Interviewer: The target is a single-stranded DNA binding protein from Onygenales: MRGLTTLTPLFRAPATSLPARNFSTTRANALARMSLIGNLGSQPELRATSSGRELVTYSLASNSGPRDNEQTSWWRITSFVPEGPSRDHLLNLPKGTMLYVEGDCTMRSYEDAEGKKNTALSITQRNYQVLKRGHDAQ

The starting design is a 70-residue minibinder: SEFDEGMSPEELIEAMQEAMRELARRYDPKNEEKLMRLQSKLQSLMLNQSDDKEEMRELLREMREFLASQ

Here is the predicted structure of the unmutated complex.
């Protein structure tokens, strides 16, 4: 059982989308502070946990690599920004908006409906900046 | 340059993230490609958990030079 001591490899996975090293563990974070620049894949969505705690989720597409072999990475971001103008601003950002996001990266383990163990990267937003607003869909 | 010699990898990463934060604040569409390349390099360093402090110092210098040119 090496779950707690294996948090360090978290940053190895995204470069190649490798299978996560994960065995029925819940990870405490303190993993790393991340900064990302990317474009919203869709408008941010308001969600609630089973306990009723509200959060906003969104995904960013981040491109990297040489222009003739550019790779797109997708990052799932969770924001616990409380109800108010800041949350409203985030929820109203249209698809394609370019953001700079700072957050804490964690690796989470889970079992799917078939009992198969999986790992996903999770980023909790600390702050963000709008670099370029996307266009609203009509 | 002088302040970089005593910095730990964590301190270098924090300095680079602070530089990226300021570059993001000063976002200029003309410079988007360079900004994205710098971010990609930083992301790669963090994801690969590099301990190469010379590589980190070089990237930090690039960021600061870019910032000074804004």
């Amino acid at each position: 059982m090496r779950g707690l001591t294996t948090l360090t490899p978290l940053f190895r996975a995204p470069a190649t989308s490798l299978p996560a090293r994960n065995f029925s563990t819940t990870r405490a974070n303190a993993l790393a502070r991340m900064s990302l620049i990317g474009n919203l894949g869709s408008q941010p969505e308001l969600r609630a946990t089973s306990s009723g705690r509200e959060l906003v989720t969104y995904s960013l597409a981040s491109n990297s690599g040489p222009r003739d072999n550019e790779q797109t990475s997708w990052w799932r971001i969770t924001s616990f920004v409380p109800e108010g103008p800041s949350r409203d601003h985030l929820l109203n950002l249209p698809k394609g908006t370019m953001l700079y996001v700072e957050g804490d990266c964690t690796m989470r383990s889970y079992e799917d409906a078939e009992g198969k163990k999986n790992t996903a990267l999770s980023i909790t937003q600390r702050n963000y900046q709008v670099l370029k607003r996307g266009h609203d869909a009509q | 340059s002088e302040f970089d010699e005593g910095m730990s990898p964590e301190e270098l990463i924090e300095a680079m993230q602070e530089a990226m934060r300021e570059l993001a604040r000063r976002y200029d569409p003309k410079n988007e490609e360079k900004l994205m390349r710098l971010q990609s390099k930083l992301q790669s360093l963090m994801l690969n958990q590099s301990d190469d402090k010379e590589e980190m110092r070089e990237l930090l210098r690039e960021m600061r030079e870019f910032l000074a040119s804004q």

Where do they meet?

Designer: Mainly where the binder's second and third helices lie across the target's strands. That surface offers the hydrophobic Met34, Ile37, Trp75, Met98, Tyr100 and Leu131, along with polar side chains and accessible backbone. The structures here are computed, so every effect on binding is a prediction rather than a measurement.

Interviewer: Take Arg21Asn + Glu32Gln. Binder Arg21, on helix 2, touches target Tyr100 and forms a salt bridge with Glu102, while binder Glu32, on helix 3, rests against target Met98. Is predicted binding better, or not?

Designer: Not. It's far worse, and the starting design remains the current lead. No reliable bound arrangement emerges, so there are no new contacts to interpret, and neither replacement can be blamed alone.

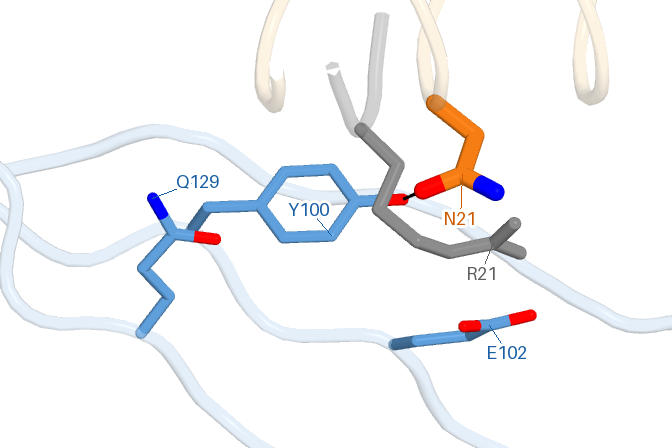
Arg21Asn near target Tyr100, Glu102 and Gln129, with the old side chain gray, the new one orange and target residues blue. In every panel, a dashed line is a polar contact in that particular model; the description keeps to bonds found in a majority of the models.

Interviewer: Binder Leu47, on helix 3, leans on target Trp75. Up, down, or flat: modelled binding after Leu47Ala?

Designer: Down. Alanine finds no lasting contact, the binder shifts, and its Arg21 fits less closely against target Glu102. A methyl group is probably too short to reach the tryptophan from here.

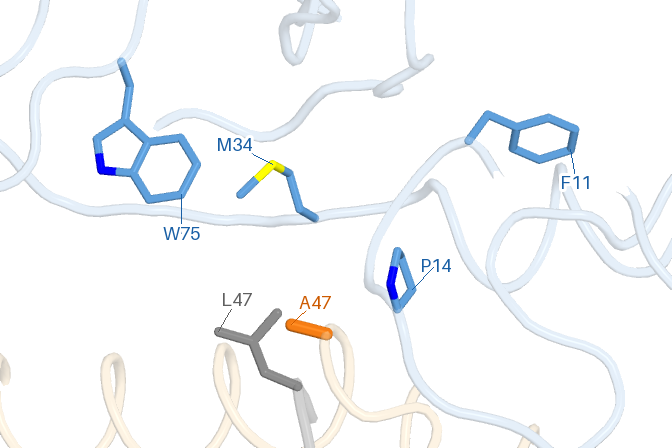
Leu47Ala, with target Phe11, Pro14, Met34 and Trp75.

Interviewer: Binder Met46, on helix 3, touches target Met34. Is the predicted effect of Met46Gln on affinity positive, negative, or null?

Designer: Positive, and this variant becomes the current lead. Glutamine hydrogen-bonds to the backbone of target Arg33. It has roughly methionine's reach but ends in an amide, which likely suits the exposed backbone there.

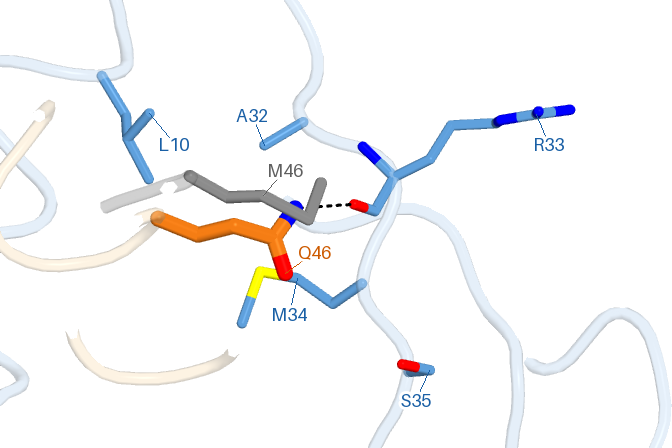
Met46Gln, with target Ala32, Arg33, Met34 and Ser35.

Interviewer: Binder Gln39, on helix 3, hydrogen-bonds to the target's Ser35 backbone and touches its Leu36 and Ile37. Is binding expected to improve with Gln39Arg?

Designer: No, it's worse. Arginine keeps touching target Ile37 and hydrogen-bonds to Ser62 and the backbones of Ile37 and Asn63, but gives up Ser35 and Leu36. The new bonds may not repay the cost of confining a large charged group.

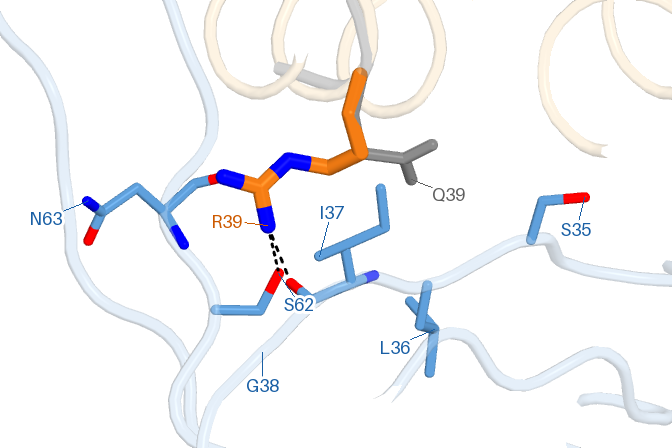
Gln39Arg, with target Ser35, Leu36, Ile37, Ser62 and Asn63.

Interviewer: Consider Gln43Ala + Gln49Val. Binder Gln43, on helix 3, only grazes target Met34, Leu36, Ser62 and Trp75, and binder Gln49, in a loop, has no stable partner. Does computed binding go up, down, or stay flat?

Designer: Up, so both replacements join Met46Gln in the current lead. Ala43 sits against target Trp75, while Val49 stays out of contact. The binder resettles: its Gln17 meets target Ser35, its Met20 meets target Ile37, and its Ala24 backbone hydrogen-bonds to target Gln129. Its Gln39 and Gln46 lose their respective bonds to the target's Ser35 and Arg33 backbones. A smaller residue at 43 plausibly allows a closer fit, though neither replacement is tested alone.

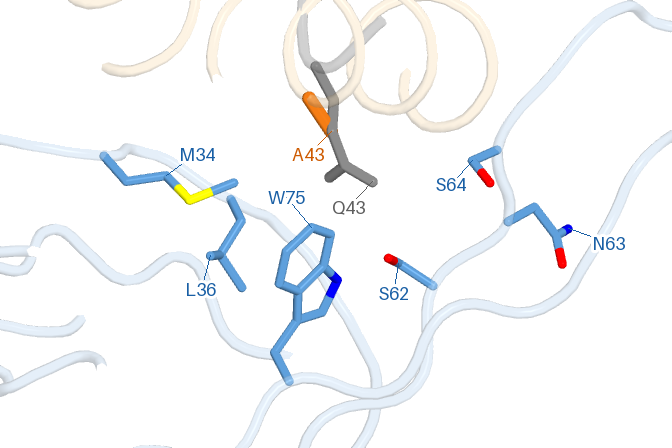
Gln43Ala, with target Met34, Leu36, Ser62 and Trp75.

Interviewer: Besides that backbone bond, binder Ala24 on helix 2 touches target Tyr100 and Leu131. Is Ala24Val positive, negative, or null for predicted affinity?

Designer: Negative. Valine retains only target Tyr100, and binder Gln17, Met20 and Arg21 lose touch with target Ser35, Ile37 and Tyr100, respectively. The branched side chain seems to wedge helix 2 away.

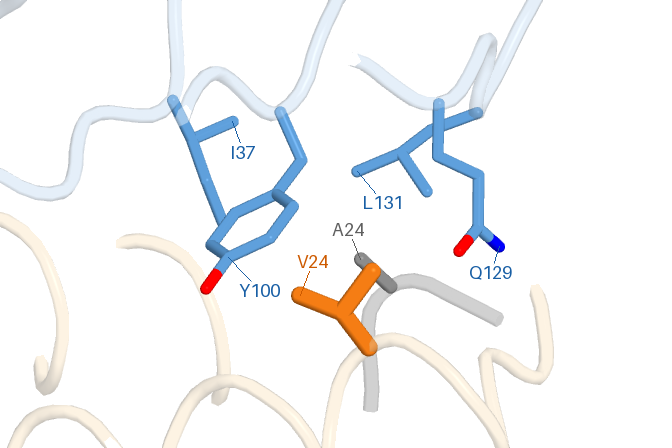
Ala24Val, with target Ile37, Tyr100, Gln129 and Leu131.

Interviewer: Ala24Val + Ser40His replaces that same alanine along with binder Ser40, on helix 3, which just brushes target Ser64. Is modelled binding better, or not?

Designer: Not. It's far worse. His40 touches and hydrogen-bonds to target Ser64, but the binder moves, its Val24 again keeps only target Tyr100, and the same helix 2 contacts disappear. Crowding at 24 probably contributes, and histidine may compound it.

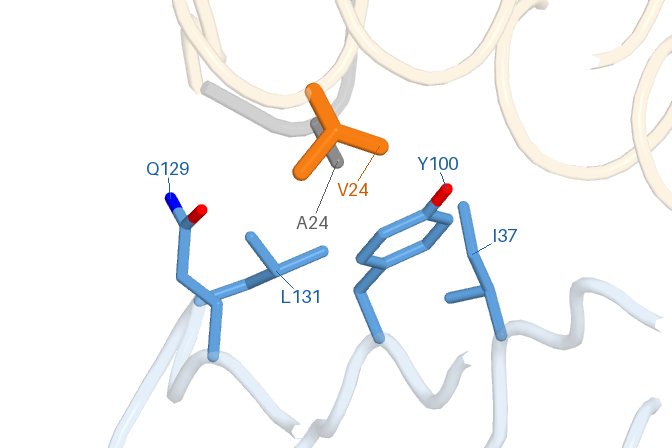
Ala24Val from the paired variant, with target Ile37, Tyr100, Gln129 and Leu131.

Interviewer: And Ser40His alone, replacing that light touch on target Ser64: is predicted binding up, down, or flat?

Designer: About flat, so the current lead keeps serine. Histidine lies against target Ser64 without the hydrogen bond. It appears tolerable alone, which suggests that any harm it does depends on the accompanying valine.

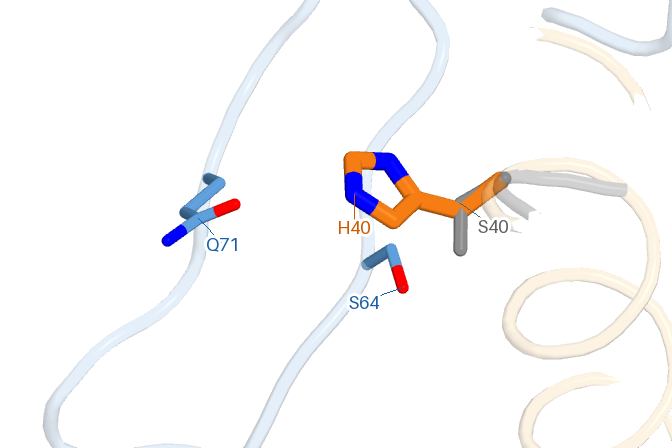
Ser40His, with target Ser64 and Gln71 and the old binder laid onto the new pose.

Interviewer: Binder Met20, on helix 2, contacts target Ile37. Is the expected effect of Met20Leu on affinity positive, negative, or null?

Designer: Essentially null, and methionine stays. Leucine touches target Ser35, Ile37 and Tyr100, while binder Gln46 switches from the target's Ser35 backbone, its partner in the current lead, to that of Arg33. Either hydrophobic side chain seems to cover this patch adequately.

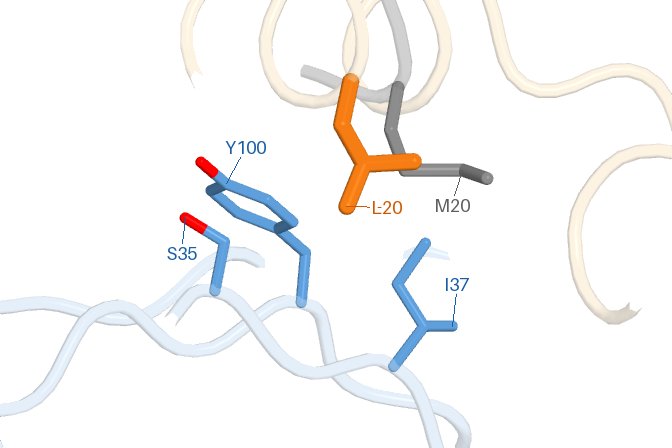
Met20Leu, with target Ser35, Ile37 and Tyr100.

Interviewer: Now Ser40Thr + Gln46Tyr. The serine skims target Ser64, and the glutamine touches target Leu31 and Met34 while bonding to the Ser35 backbone. Is computed binding better?

Designer: No, much worse. Thr40 hydrogen-bonds to target Ser64. Tyr46 keeps target Leu31 and Met34 and bonds to the Arg33 backbone instead. The binder shifts, its Ile13 reaching target Ala30 and its Leu47 leaving target Met34. The ring may be too bulky, but threonine could also be responsible.

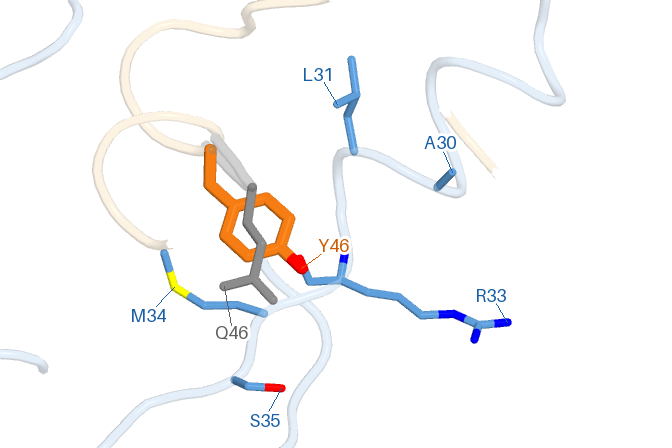
Gln46Tyr, with target Leu31, Arg33, Met34 and Ser35 and the old binder laid onto the new pose.

Interviewer: Ala24Ile + Ser40Phe replaces the alanine beside target Tyr100, Gln129 and Leu131, and the serine near target Ser64. Up, down, or flat for predicted binding?

Designer: Sharply down. Ile24 touches target Ile37, Tyr100 and Leu131 but loses the Gln129 bond, and Phe40 meets target Ser62, Ser64 and Ser73. The displaced binder gains bonds to target backbone through its Gln39 and Gln46, yet its Gln17, Met20 and Tyr27 lose target Ser35, Ile37 and Met98, respectively. Added bulk at either position may spoil the overall fit.

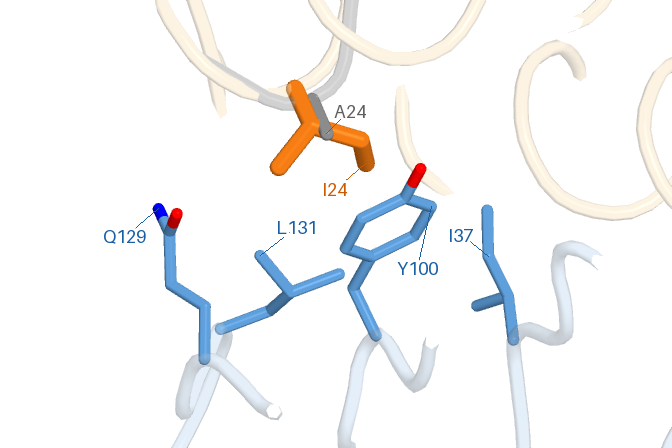
Ala24Ile, with target Ile37, Tyr100, Gln129 and Leu131 and the old binder laid onto the new pose.

Interviewer: In the current lead, binder Leu47 touches target Met34 and Trp75. Is Leu47Met positive, negative, or null for modelled affinity?

Designer: Roughly null, so leucine stays. Methionine keeps those partners and extends to target Leu121. Unlike alanine, it presumably has the length to do leucine's job.

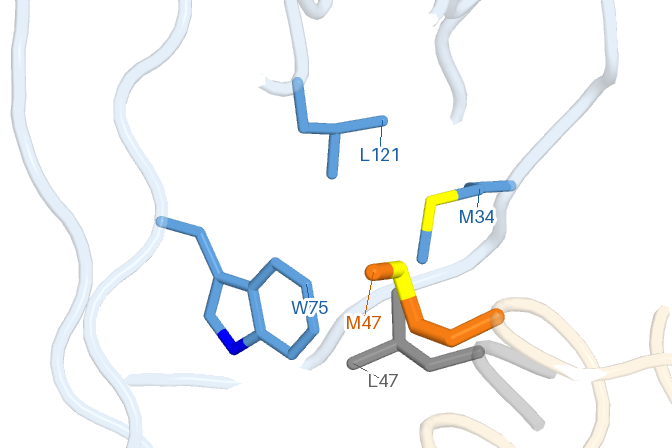
Leu47Met, with target Met34, Trp75 and Leu121.

Interviewer: Gln39Asn + Leu47Arg changes that leucine and the glutamine lying against target Leu36 and Ile37. Is predicted binding better, or not?

Designer: Not better; about unchanged, and neither is kept. Asn39 touches target Ile37 and hydrogen-bonds to its backbone and to Ser62. Arg47 holds only target Trp75, perhaps because a long, flat-tipped side chain can lie along the ring. Binder Ala24 and Met36 lose target Leu131 and Ser62, respectively, so gains and losses may cancel.

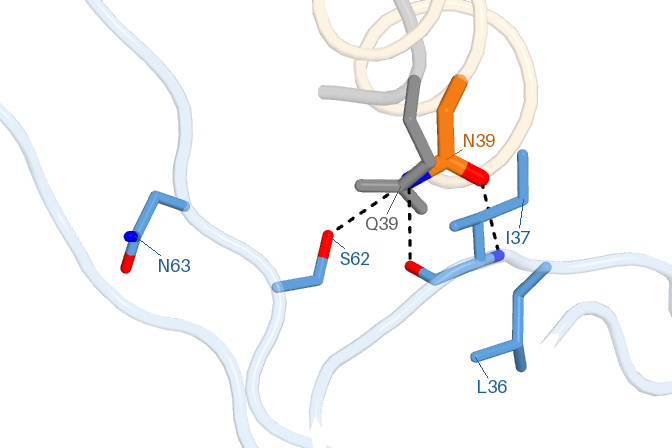
Gln39Asn, with target Leu36, Ile37, Ser62 and Asn63.

Interviewer: Binder Tyr27, in a loop, rests on target Met98 and Leu131, and binder Ser40 grazes target Ser64. After Tyr27Arg + Ser40Ala, is expected binding up, down, or flat?

Designer: Far down. Arg27 keeps only target Leu131, while Ala40 still grazes target Ser64. The binder repositions: its Met36 trades target Ile37 for Asn63, its Gln17 leaves target Ser35, and the hydrogen bonds along helix 3 rearrange. Losing aromatic cover over a hydrophobic patch is a plausible cause, though the alanine's share is unknown.

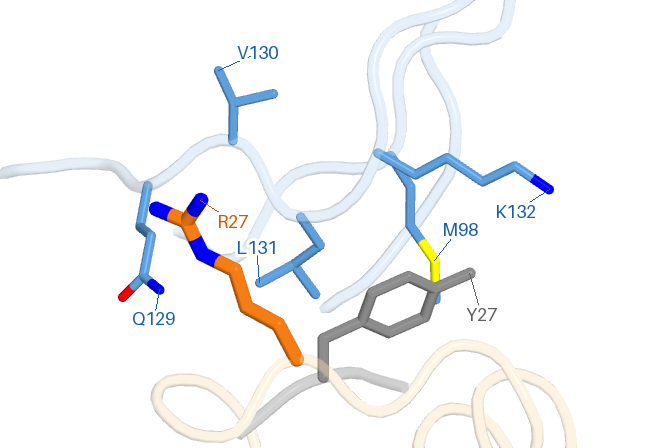
Tyr27Arg, with target Met98, Gln129, Leu131 and Lys132.

Interviewer: In Leu35Met + Leu47Phe, both on helix 3, the first leucine touches target Ile37 and the second target Met34 and Trp75. Is the computed effect on affinity positive, negative, or null?

Designer: Strongly negative. Both new residues keep those partners, and Phe47 adds target Met107 and Leu121, while binder Gln17 loses target Ser35. The contacts don't explain so large a drop, and either replacement could be the cause.

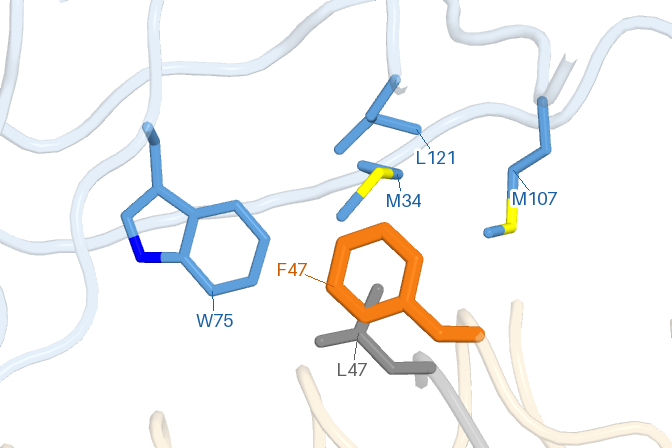
Leu47Phe, with target Met34, Trp75, Met107 and Leu121.

Interviewer: Binder Arg21 has its contact with target Tyr100 and its salt bridge to Glu102, while binder Arg37, on helix 3, has no consistent partner. Does Arg21Met + Arg37Gln improve predicted binding?

Designer: No, it's about the same, and the current lead stands. Met21 still touches target Tyr100, Gln37 stays unengaged, and binder Met36 loses target Met98. The salt bridge therefore looks dispensable in this setting, and reaching the tyrosine may matter more.

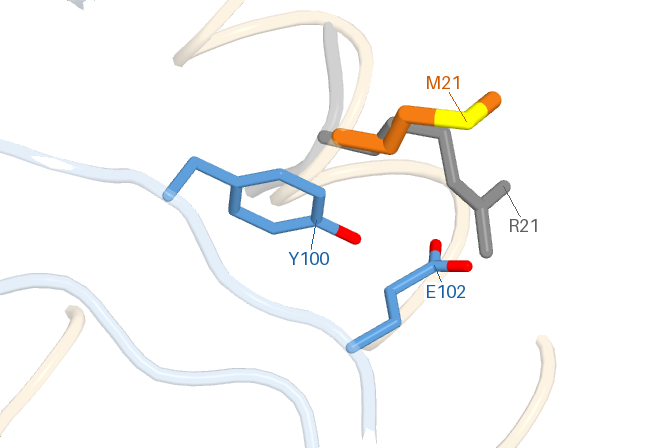
Arg21Met, with target Tyr100 and Glu102.

Interviewer: Binder Lys53, on helix 4, makes no sustained contact with the target. Up, down, or flat: modelled binding after Lys53Leu?

Designer: Down. Leucine makes none either, so the interface contacts offer no explanation.

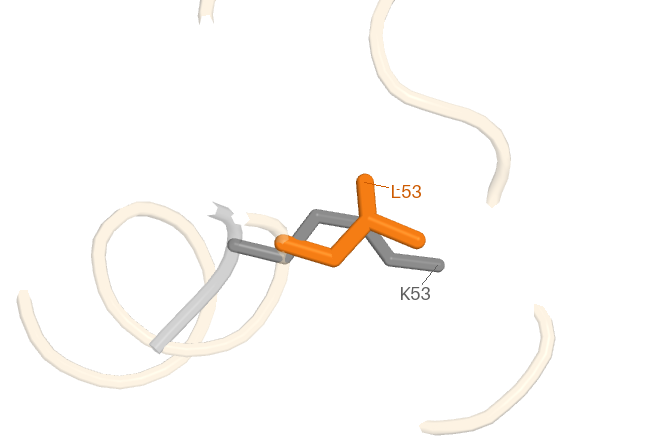
Lys53Leu, with no target residue close enough to be drawn.

Interviewer: Which design comes out best overall?

Designer: The one carrying Gln43Ala + Met46Gln + Gln49Val. It is predicted to bind far better than the start, and its interface is modelled with confidence.

Its sequence is: SEFDEGMSPEELIEAMQEAMRELARRYDPKNEEKLMRLQSKLASLQLNVSDDKEEMRELLREMREFLASQ

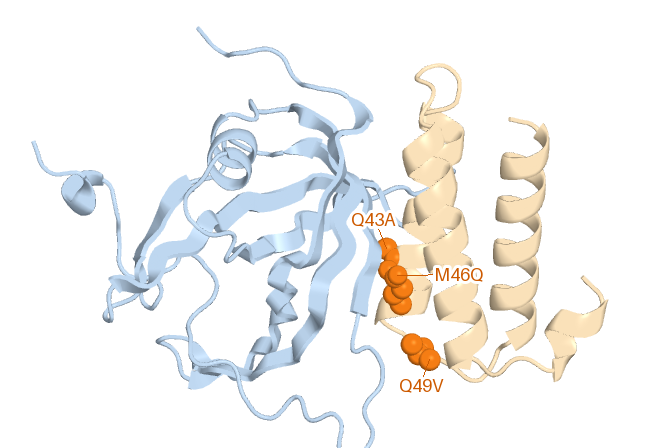
The whole final complex, with the target pale blue, the binder pale orange and the side chains that differ from the start as orange spheres.

Interviewer: So what does this target want from a binder?

Designer: The predictions favor helices seated closely over its hydrophobic strands. Binder Met20, Leu35, Met36 and Gln39 gather around target Ile37, and binder Tyr27 covers target Met98 and Leu131. Alanine appears to suit the tight spots: binder position 24, against target Tyr100, and probably 43, against target Trp75.

Other binder positions seem to need reach, with arginine or methionine at 21 and leucine or methionine at 47. Where the target exposes backbone, around Arg33 and Ser35, the predictions favor an amide, as binder Gln46 and the unchanged Gln17 provide.

They argue against branched bulk at binder position 24, arginine at 39, alanine at 47 and leucine at 53. Asparagine at 21, arginine at 27, tyrosine at 46 and phenylalanine at 47 are suspect too, though each appears only alongside another replacement. Added local contacts often bring no predicted gain, so the better guide is whether both helices keep their fit.